Side-chain changes in a nanobody against a Halomonas DUF3617 protein

The target was a DUF3617 domain-containing protein from Halomonas chromatireducens, taken as this sequence: MPFRSLLAATVLMLPLTAVAESPNIVPGQWQFTSTTSVEGDMPIPDQTESHQECIVQGDLDDADFQFLEVEEGCELLEHNVSADGVDYKMVCHADGGQADIDGRMDFLGERVEGSVNIQTDSPMGEMTMNTTIEGERLGDC

The starting binder was a nanobody (VHH) of 112 residues: EVQLVESGGGLVQAGGSLRLSCVASGILLEFSANAWYRQPPGNERDWVATIFAGFTFYADSVKGRFTVSRDNAKNTLYLQMNSLEPEDTATYYCWDDANKIWGQGTLVTVSS

Co-folded model of the target and the binder:
């Protein structure tokens, strides 16, 4: 998944024109790896994906992760955005169930670390999904 | 009566496509995790894909080639299989986790 796609699943779109800080991310060639584990009644093996992408300063100056579009059925409970990271909590309602979403991403210059926890609860069962995200700058692109 | 009925299997050449269907009776798929499994000849049943609450999950061997989806109005689970390989030859089974039931299976044969 592209770096922005990993954040787009977790980043709130609000008219927050007051956020002026650039993320603490050094431009360059990056490797991202995400691992999703699922807990619940059905044993699903861990899902690992990785990709590389070239991040240029322009991507960071107007990064969409400072704004998150909240999908219909979801409410943002809290969020914090800074040069050092983002964290948020939201709840979504659909199909007779509820999903609680808790996410964070730490911007560490030449590394990023993050996680997304999704806990679903429905009349037929529950599932907890944990995604860990690791990014590392490999060099110039 | 509660049952899952798969269809859409058959013989296809490598590189081809098939769409499998699993129609549920007596239960609603919408409120459950649903999965596809496959059993290659002479081997154990292997997990292929799962859909739950709009999330989809795939085995590494099929990622990017197979797509699981569900049509809740038709109470039907689908598996779109593209870029088929001989290693995809198996009997494919539908699973409903809420009720712990399997379908009867549909045979897919991929020829080289």
């Amino acid at each position: 998944m592209p770096f922005r796609s990993l954040l787009a699943a977790t980043v709130l779109m609000l008219p927050l024109t007051a956020v002026a800080e650039s993320p603490n991310i050094v431009p360059g060639q990056w490797q991202f790896t995400s691992t999703t584990s699922v807990e619940g009644d059905m044993p699903i093996p861990d899902q690992t994906e990785s990709h590389q992408e070239c991040i240029v300063q322009g991507d960071l100056d107007d990064a969409d992760f400072q704004f998150l579009e909240v999908e219909e059925g979801c409410e943002l409970l809290e969020h914090n955005v800074s040069a050092d990271g983002v964290d948020y909590k939201m709840v979504c309602h659909a199909d007779g169930g509820q999903a609680d979403i808790d996410g964070r991403m730490d911007f560490l210059g030449e590394r990023v670390e993050g996680s997304v926890n999704i806990q679903t609860d429905s009349p037929m069962g529950e599932m907890t999904m944990n995604t860990t995200i690791e990014g590392e700058r490999l060099g110039d692109c | 009566e509660v049952q899952l009925v798969e269809s859409g299997g058959g013989l296809v050449q490598a590189g081809g496509s098939l769409r499998l269907s699993c129609v549920a009776s007596g239960i609603l798929l919408e409120f459950s995790a649903n999965a596809w499994y496959r059993q290659p000849p002479g081997n154990e049943r292997d997990w292929v894909a799962t859909i739950f609450a709009g999330f989809t999950f795939y085995a590494d061997s099929v990622k990017g080639r197979f797509t699981v989806s569900r049509d809740n109005a038709k109470n039907t689970l689908y598996l779109q299989m593209n870029s088929l390989e001989p290693e995809d030859t198996a009997t494919y089974y539908c699973w409903d986790d809420a009720n712990k039931i399997w379908g009867q299976g549909t045979l897919v044969t991929v020829s080289s």

The site brought together two stretches of the target, each part strand and part loop. One carried Val38, Asp41, Met42, Ile44, Pro45 and Gln47, and the other carried Met124, Met127 and Met129. The nanobody met this largely nonpolar surface with its three complementarity-determining regions (CDRs) and part of its framework. Residues are numbered sequentially along each chain, not by an antibody scheme. All structures and effects on binding described here were computed, and none was measured in a laboratory.

The first variant changed the binder's Tyr58 to Phe, in CDR2, and the model indicated an interface about as strong as before. Tyr58 had made a backbone hydrogen bond to target Gln47, and phenylalanine kept it. A bond made by the main chain has no need of the ring hydroxyl, which probably explains the tolerance. The starting sequence remained the working design.

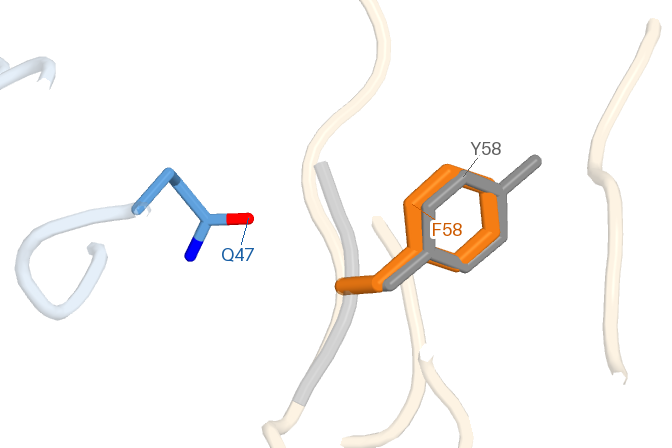
Tyr58 to Phe beside target Gln47, with the old side chain in gray, the new one in orange and the target in blue. Throughout, dashed lines are the polar contacts of just the one model drawn; a bond that most other predictions lack is treated as absent in the text.

The binder bearing Phe52 to Tyr, also in CDR2, was predicted to outperform the working design. Phenylalanine had rested against target Met127. Tyrosine preserved that contact and added a hydrogen bond to the backbone of target Glu126. The gain plausibly came from giving an already seated ring a polar group within reach of a partner. Tyr52 was carried forward.

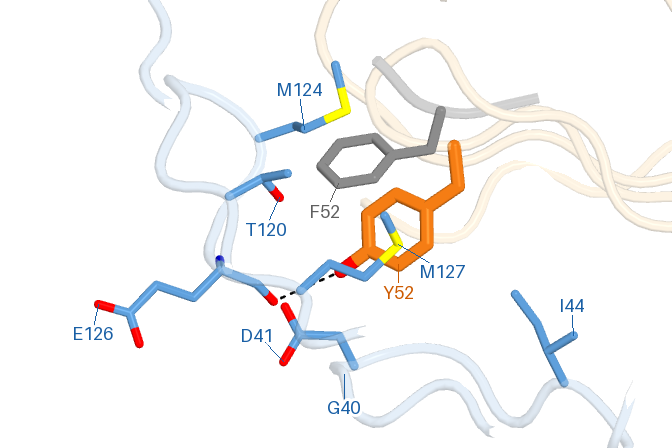
Phe52 to Tyr among target residues including Gly40, Asp41, Glu126 and Met127.

In predicted binding, Ser32 to Leu in CDR1 together with Ala53 to Pro in CDR2 made the binder inferior to the working design. Ser32 had lacked a lasting contact, whereas leucine reached target Met124. Ala53 had grazed target Thr120, Met124 and Met127, and proline held on to none of them. Proline may have strained the loop next to Tyr52, but the two effects could not be separated. Neither change was kept.

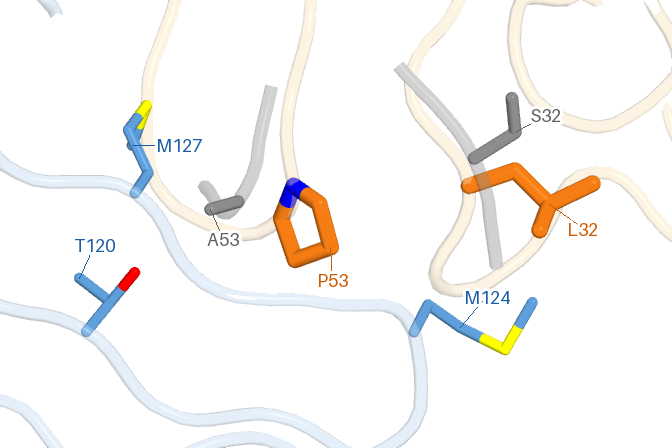
Ser32 to Leu and Ala53 to Pro with target Thr120, Met124 and Met127.

The Ala35 to Met form of the binder was expected to grip the target less tightly. Both side chains at this CDR1 position touched target Met42, but with methionine present, the binder's Thr50 and Asp97 lost their own contacts with that residue. The longer chain seems to have crowded a space that several residues shared. Alanine was retained.

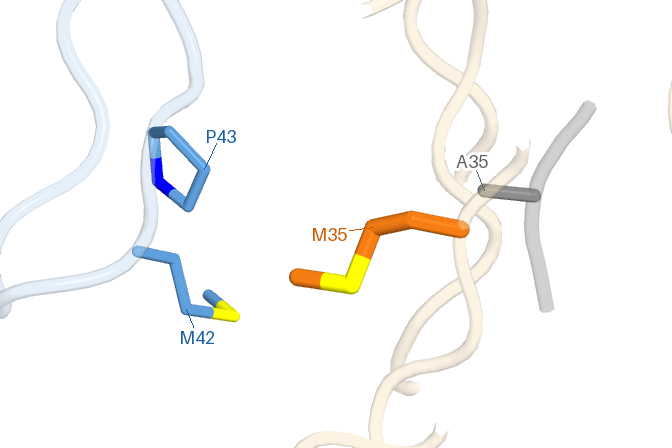
Ala35 to Met next to target Met42 and Pro43.

Returning Tyr52 to Phe while changing Asp97 to Ser, in CDR3, greatly weakened the modelled interface. Tyr52 had bonded to the backbone of target Glu126 and lain against Met127, while Asp97 had touched target Met42. The variant could not be placed reliably on the target, so its new contacts were unknown. Giving up the useful hydroxyl probably contributed, but the share due to serine was uncertain. The pair was discarded.

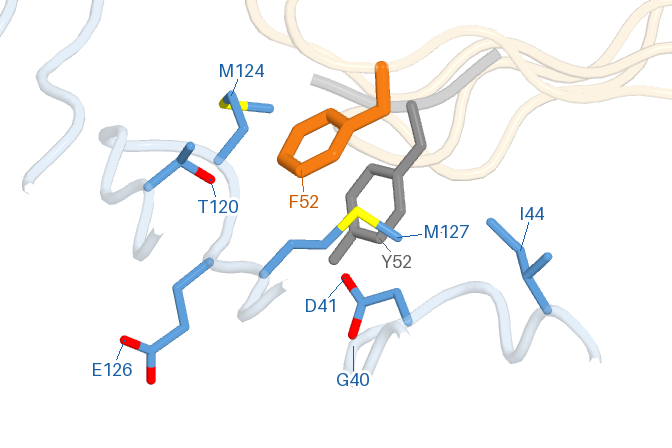
Tyr52 to Phe with nearby target residues, including Asp41, Glu126 and Met127.

With Phe57 changed to Arg in CDR2, the binder was predicted to fall far short of the working design. The ring had spanned both stretches of the site, touching target Val38, Ile44, Gln47, Met127 and Met129. No dependable binding geometry emerged for arginine. A charged group is costly to bury among aliphatic and methionine side chains, which offers a likely reason. Phe57 stayed.

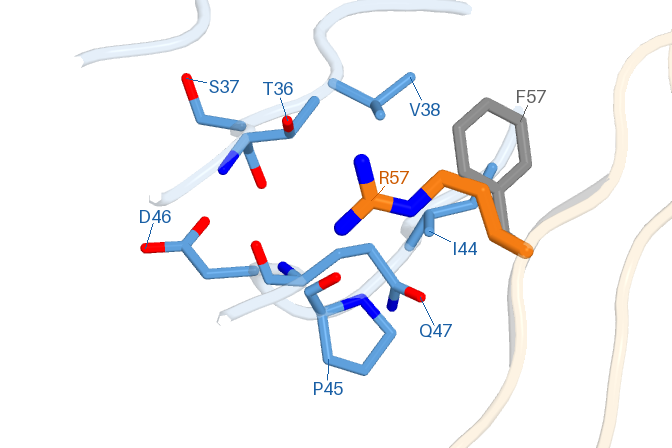
Phe57 to Arg, overlaid on the earlier design's pose, near target Val38, Ile44, Pro45 and Gln47.

As a partner for the target, the variant with Asp97 to Asn was computed to be superior to the working design. This CDR3 residue still lay against target Met42 and now also formed a hydrogen bond to the backbone of target Asp41. In the starting design, Asp97 had sat close to the like charge of Asp41. An amide of nearly the same shape presumably relieved that repulsion while supplying a hydrogen-bond donor with a longer reach than serine's. Asn97 joined Tyr52 in the working design.

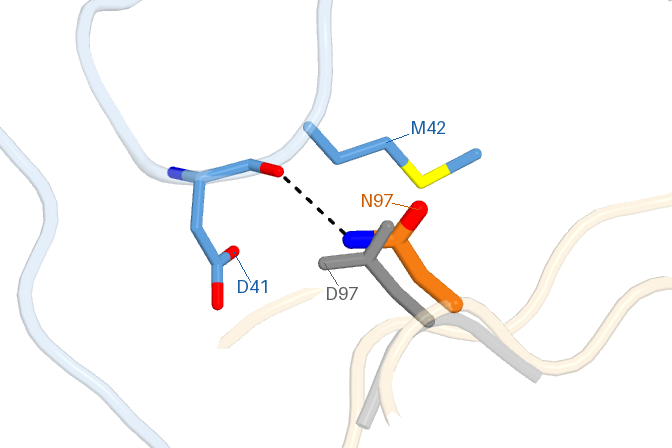
Asp97 to Asn beside target Asp41 and Met42.

The form carrying Glu30 to Tyr and Ala33 to Pro, both in CDR1, was predicted to hold the target more tightly. Glu30 had only brushed target Met124 and, at the start, had been near the negative charge of target Asp95. Tyrosine settled against target Pro123 and Met124, while proline kept alanine's contact with target Met42. Elsewhere, the binder's Tyr52 gained packing against target Glu126, and its Phe55 lost contact with target Ile118. Better nonpolar coverage or a stiffer loop could have helped, but neither change was tested alone. Both were adopted.

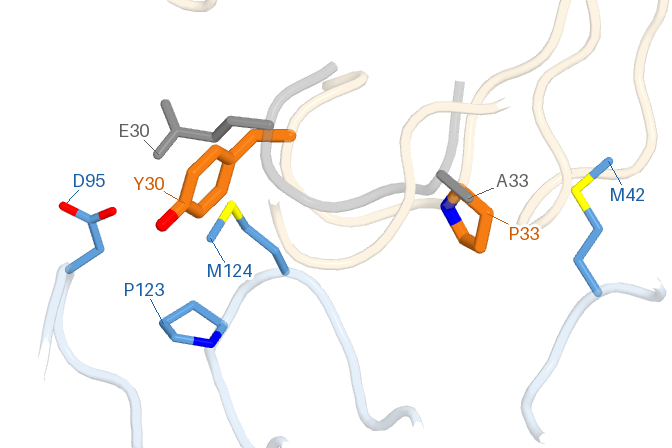
Glu30 to Tyr and Ala33 to Pro with target Met42, Asp95, Pro123 and Met124.

According to the model, Thr50 to Ala in CDR2 left the strength of the interface about the same. Threonine had pressed against target Met42 and Ile44, which alanine scarcely reached, and the binder's Tyr37 and Trp95 also lost contact with Met42. However, its Tyr52 now met both Met42 and Ile44, and its Tyr30 bonded to the backbone of target Asp95. These gains may have offset the losses. The working design kept threonine.

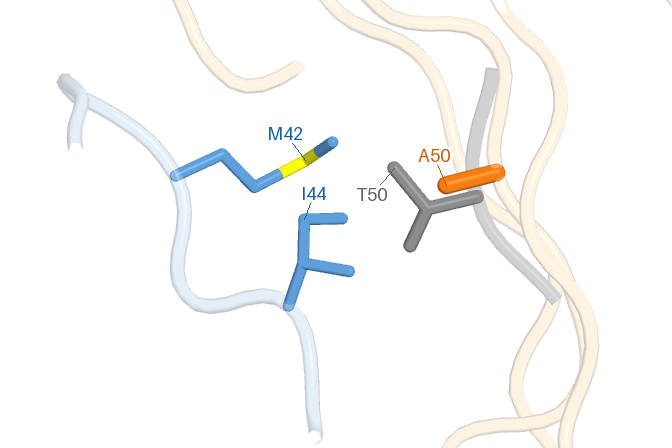
Thr50 to Ala beside target Met42 and Ile44.

The binder bearing Phe31 to Tyr in CDR1 and Gly54 to Thr in CDR2 underperformed the working design in the prediction. Either ring at position 31 lay against target Pro123, and the hydroxyl added no evident bond. Gly54 had lightly touched target Met124, whereas threonine made no persistent contact. The binder's Ala53 came to rest on Met124, and its Tyr52 lost packing against target Glu126. The pair was set aside.

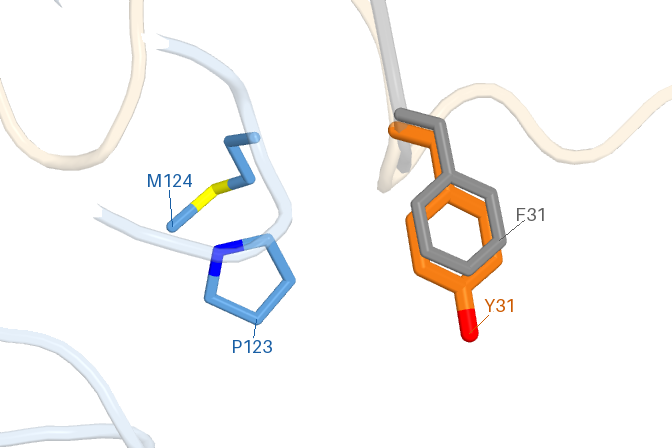
Phe31 to Tyr with target Pro123 and Met124.

In terms of binding, Gly54 to Thr alone was also predicted to make the binder inferior to the working design. Again the light touch on target Met124 disappeared, the binder's Ala53 met that methionine, and its Tyr52 ceased to pack against target Glu126. Threonine was thus sufficient for the rearrangement and for a loss, although the separate effect of Tyr31 remained unknown. Glycine may permit a turn that a branched residue accommodates poorly, and it was retained.

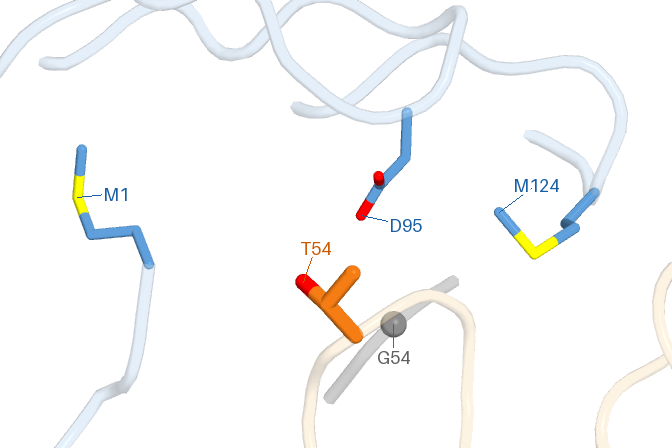
Gly54 to Thr with target Met1, Asp95 and Met124.

The Phe55 to Leu form was expected to grip the target far less tightly. Both residues at this CDR2 position contacted target Met127 and Met129, so the contacts alone did not explain the loss. Aromatic faces interact favorably with methionine sulfur, and the smaller, aliphatic leucine may have reached the same partners less effectively. Phe55 was kept.

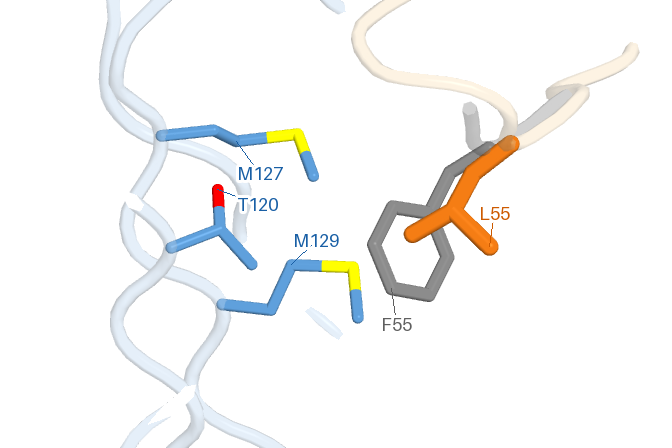
Phe55 to Leu near target Thr120, Met127 and Met129.

Modelling suggested that Tyr58 to Arg left binding essentially intact. The backbone hydrogen bond to target Gln47 gave way to a marginal contact with the same residue. Taken with the earlier phenylalanine variant, this implied that neither the side chain nor that bond was decisive. With no gain to carry forward, tyrosine stayed.

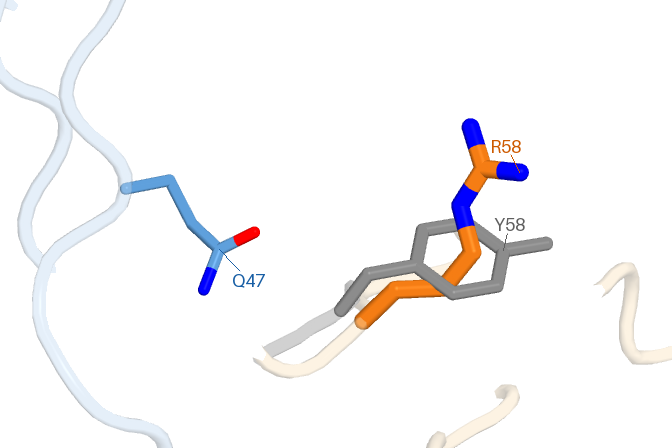
Tyr58 to Arg beside target Gln47.

Phe57 to Arg was then tried in a binder that had acquired Tyr30, Pro33 and Asn97, and its predicted performance was again far below that of the working design. Where phenylalanine had joined target Val38, Ile44 and Gln47 to Met127 and Met129, arginine yielded no trustworthy arrangement of the complex. The improvements elsewhere apparently could not make up for this substitution, and it was rejected.

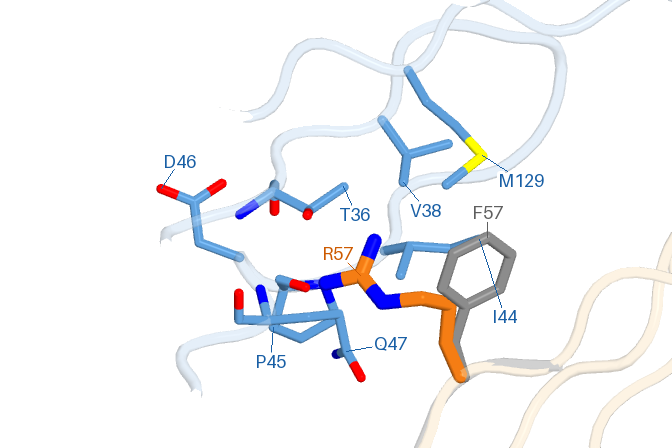
Phe57 to Arg, superimposed on the earlier design's pose, near target Val38, Ile44, Gln47 and Met129.

For computed binding, Phe31 to Leu in CDR1 with Asn97 to Ser in CDR3 made the binder greatly inferior to the working design. Leucine only skimmed target Pro123 and Met124, where the ring had sat against Pro123. Serine kept the contact with target Met42 but lacked the bond to the Asp41 backbone. The binder also lost packing between its Tyr30 and target Met124 and between its Tyr52 and target Glu126, although its Phe55 regained target Ile118. Both shorter side chains may have contributed, and neither was adopted.

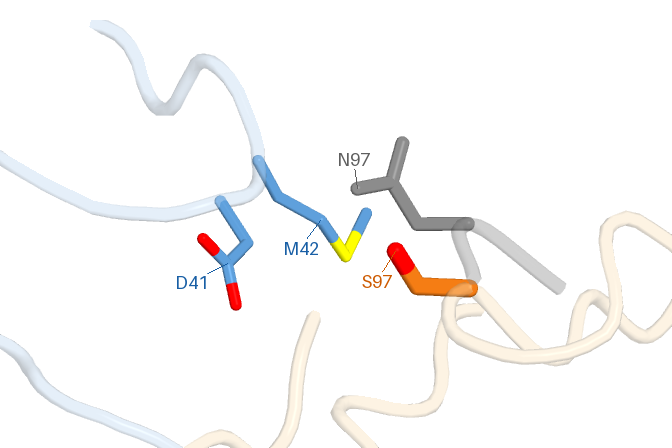
Asn97 to Ser beside target Asp41 and Met42.

The form with Tyr30 to Asp in CDR1 and Phe55 to Ser in CDR2 was predicted to hold the target much more loosely. Aspartate gave up tyrosine's contacts with target Pro123 and Met124. Serine lost target Met127 and hardly reached Met129, and the binder's Tyr52 no longer packed against target Gly40 or Glu126. Small polar groups were probably poor replacements for rings on this surface, though the cost of each was not resolved. The working design stood unchanged.

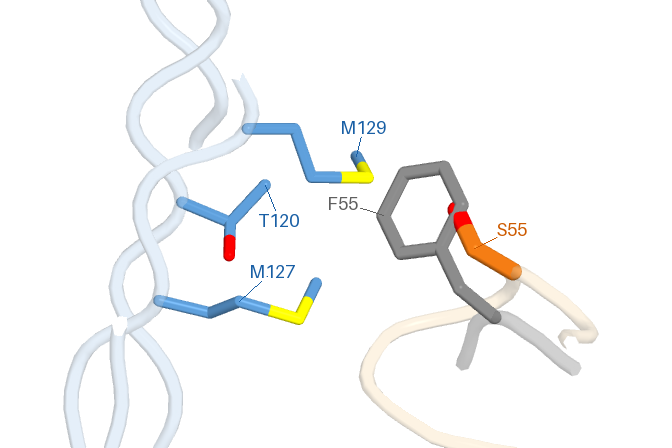
Phe55 to Ser near target Thr120, Met127 and Met129.

The best design overall combined Glu30 to Tyr, Ala33 to Pro, Phe52 to Tyr and Asp97 to Asn. It was predicted to bind far better than the starting nanobody, with moderate confidence in the modelled interface.

Its sequence was: EVQLVESGGGLVQAGGSLRLSCVASGILLYFSPNAWYRQPPGNERDWVATIYAGFTFYADSVKGRFTVSRDNAKNTLYLQMNSLEPEDTATYYCWDNANKIWGQGTLVTVSS

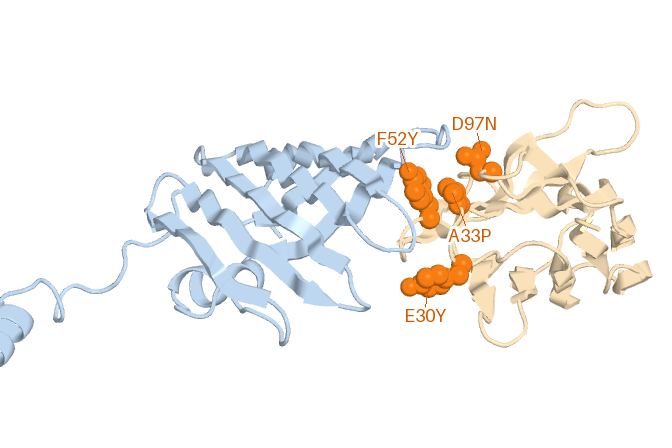
The whole final complex, with the target in pale blue, the binder in pale orange and the side chains that differ from the start as orange spheres.

For this target, the predictions favored aromatic rings over the methionine-rich surface, supported by neutral hydrogen bonds to the target's backbone. CDR2 carried much of the interface. Its Phe57 bridged the two stretches of the site, Phe55 covered target Met127 and Met129, and Tyr52 combined packing with bonds to the backbone of target Glu126 and, in the final complex, Asp41. In CDR1, the preferred design set Tyr30 and Phe31 against the target's Pro123 loop, with Tyr30 and Pro33 supported only as a pair. Around target Met42, the predictions favored a small alanine at binder position 35 and an amide in place of an acid at 97, while positions 50 and 58 tolerated the changes tried. They disfavored arginine at 57, loss of the ring at 55, and added bulk at 35 or 54. Serine at 97, aspartate at 30, leucine at 31 or 32 and proline at 53 also warranted caution, though each appeared only alongside another change.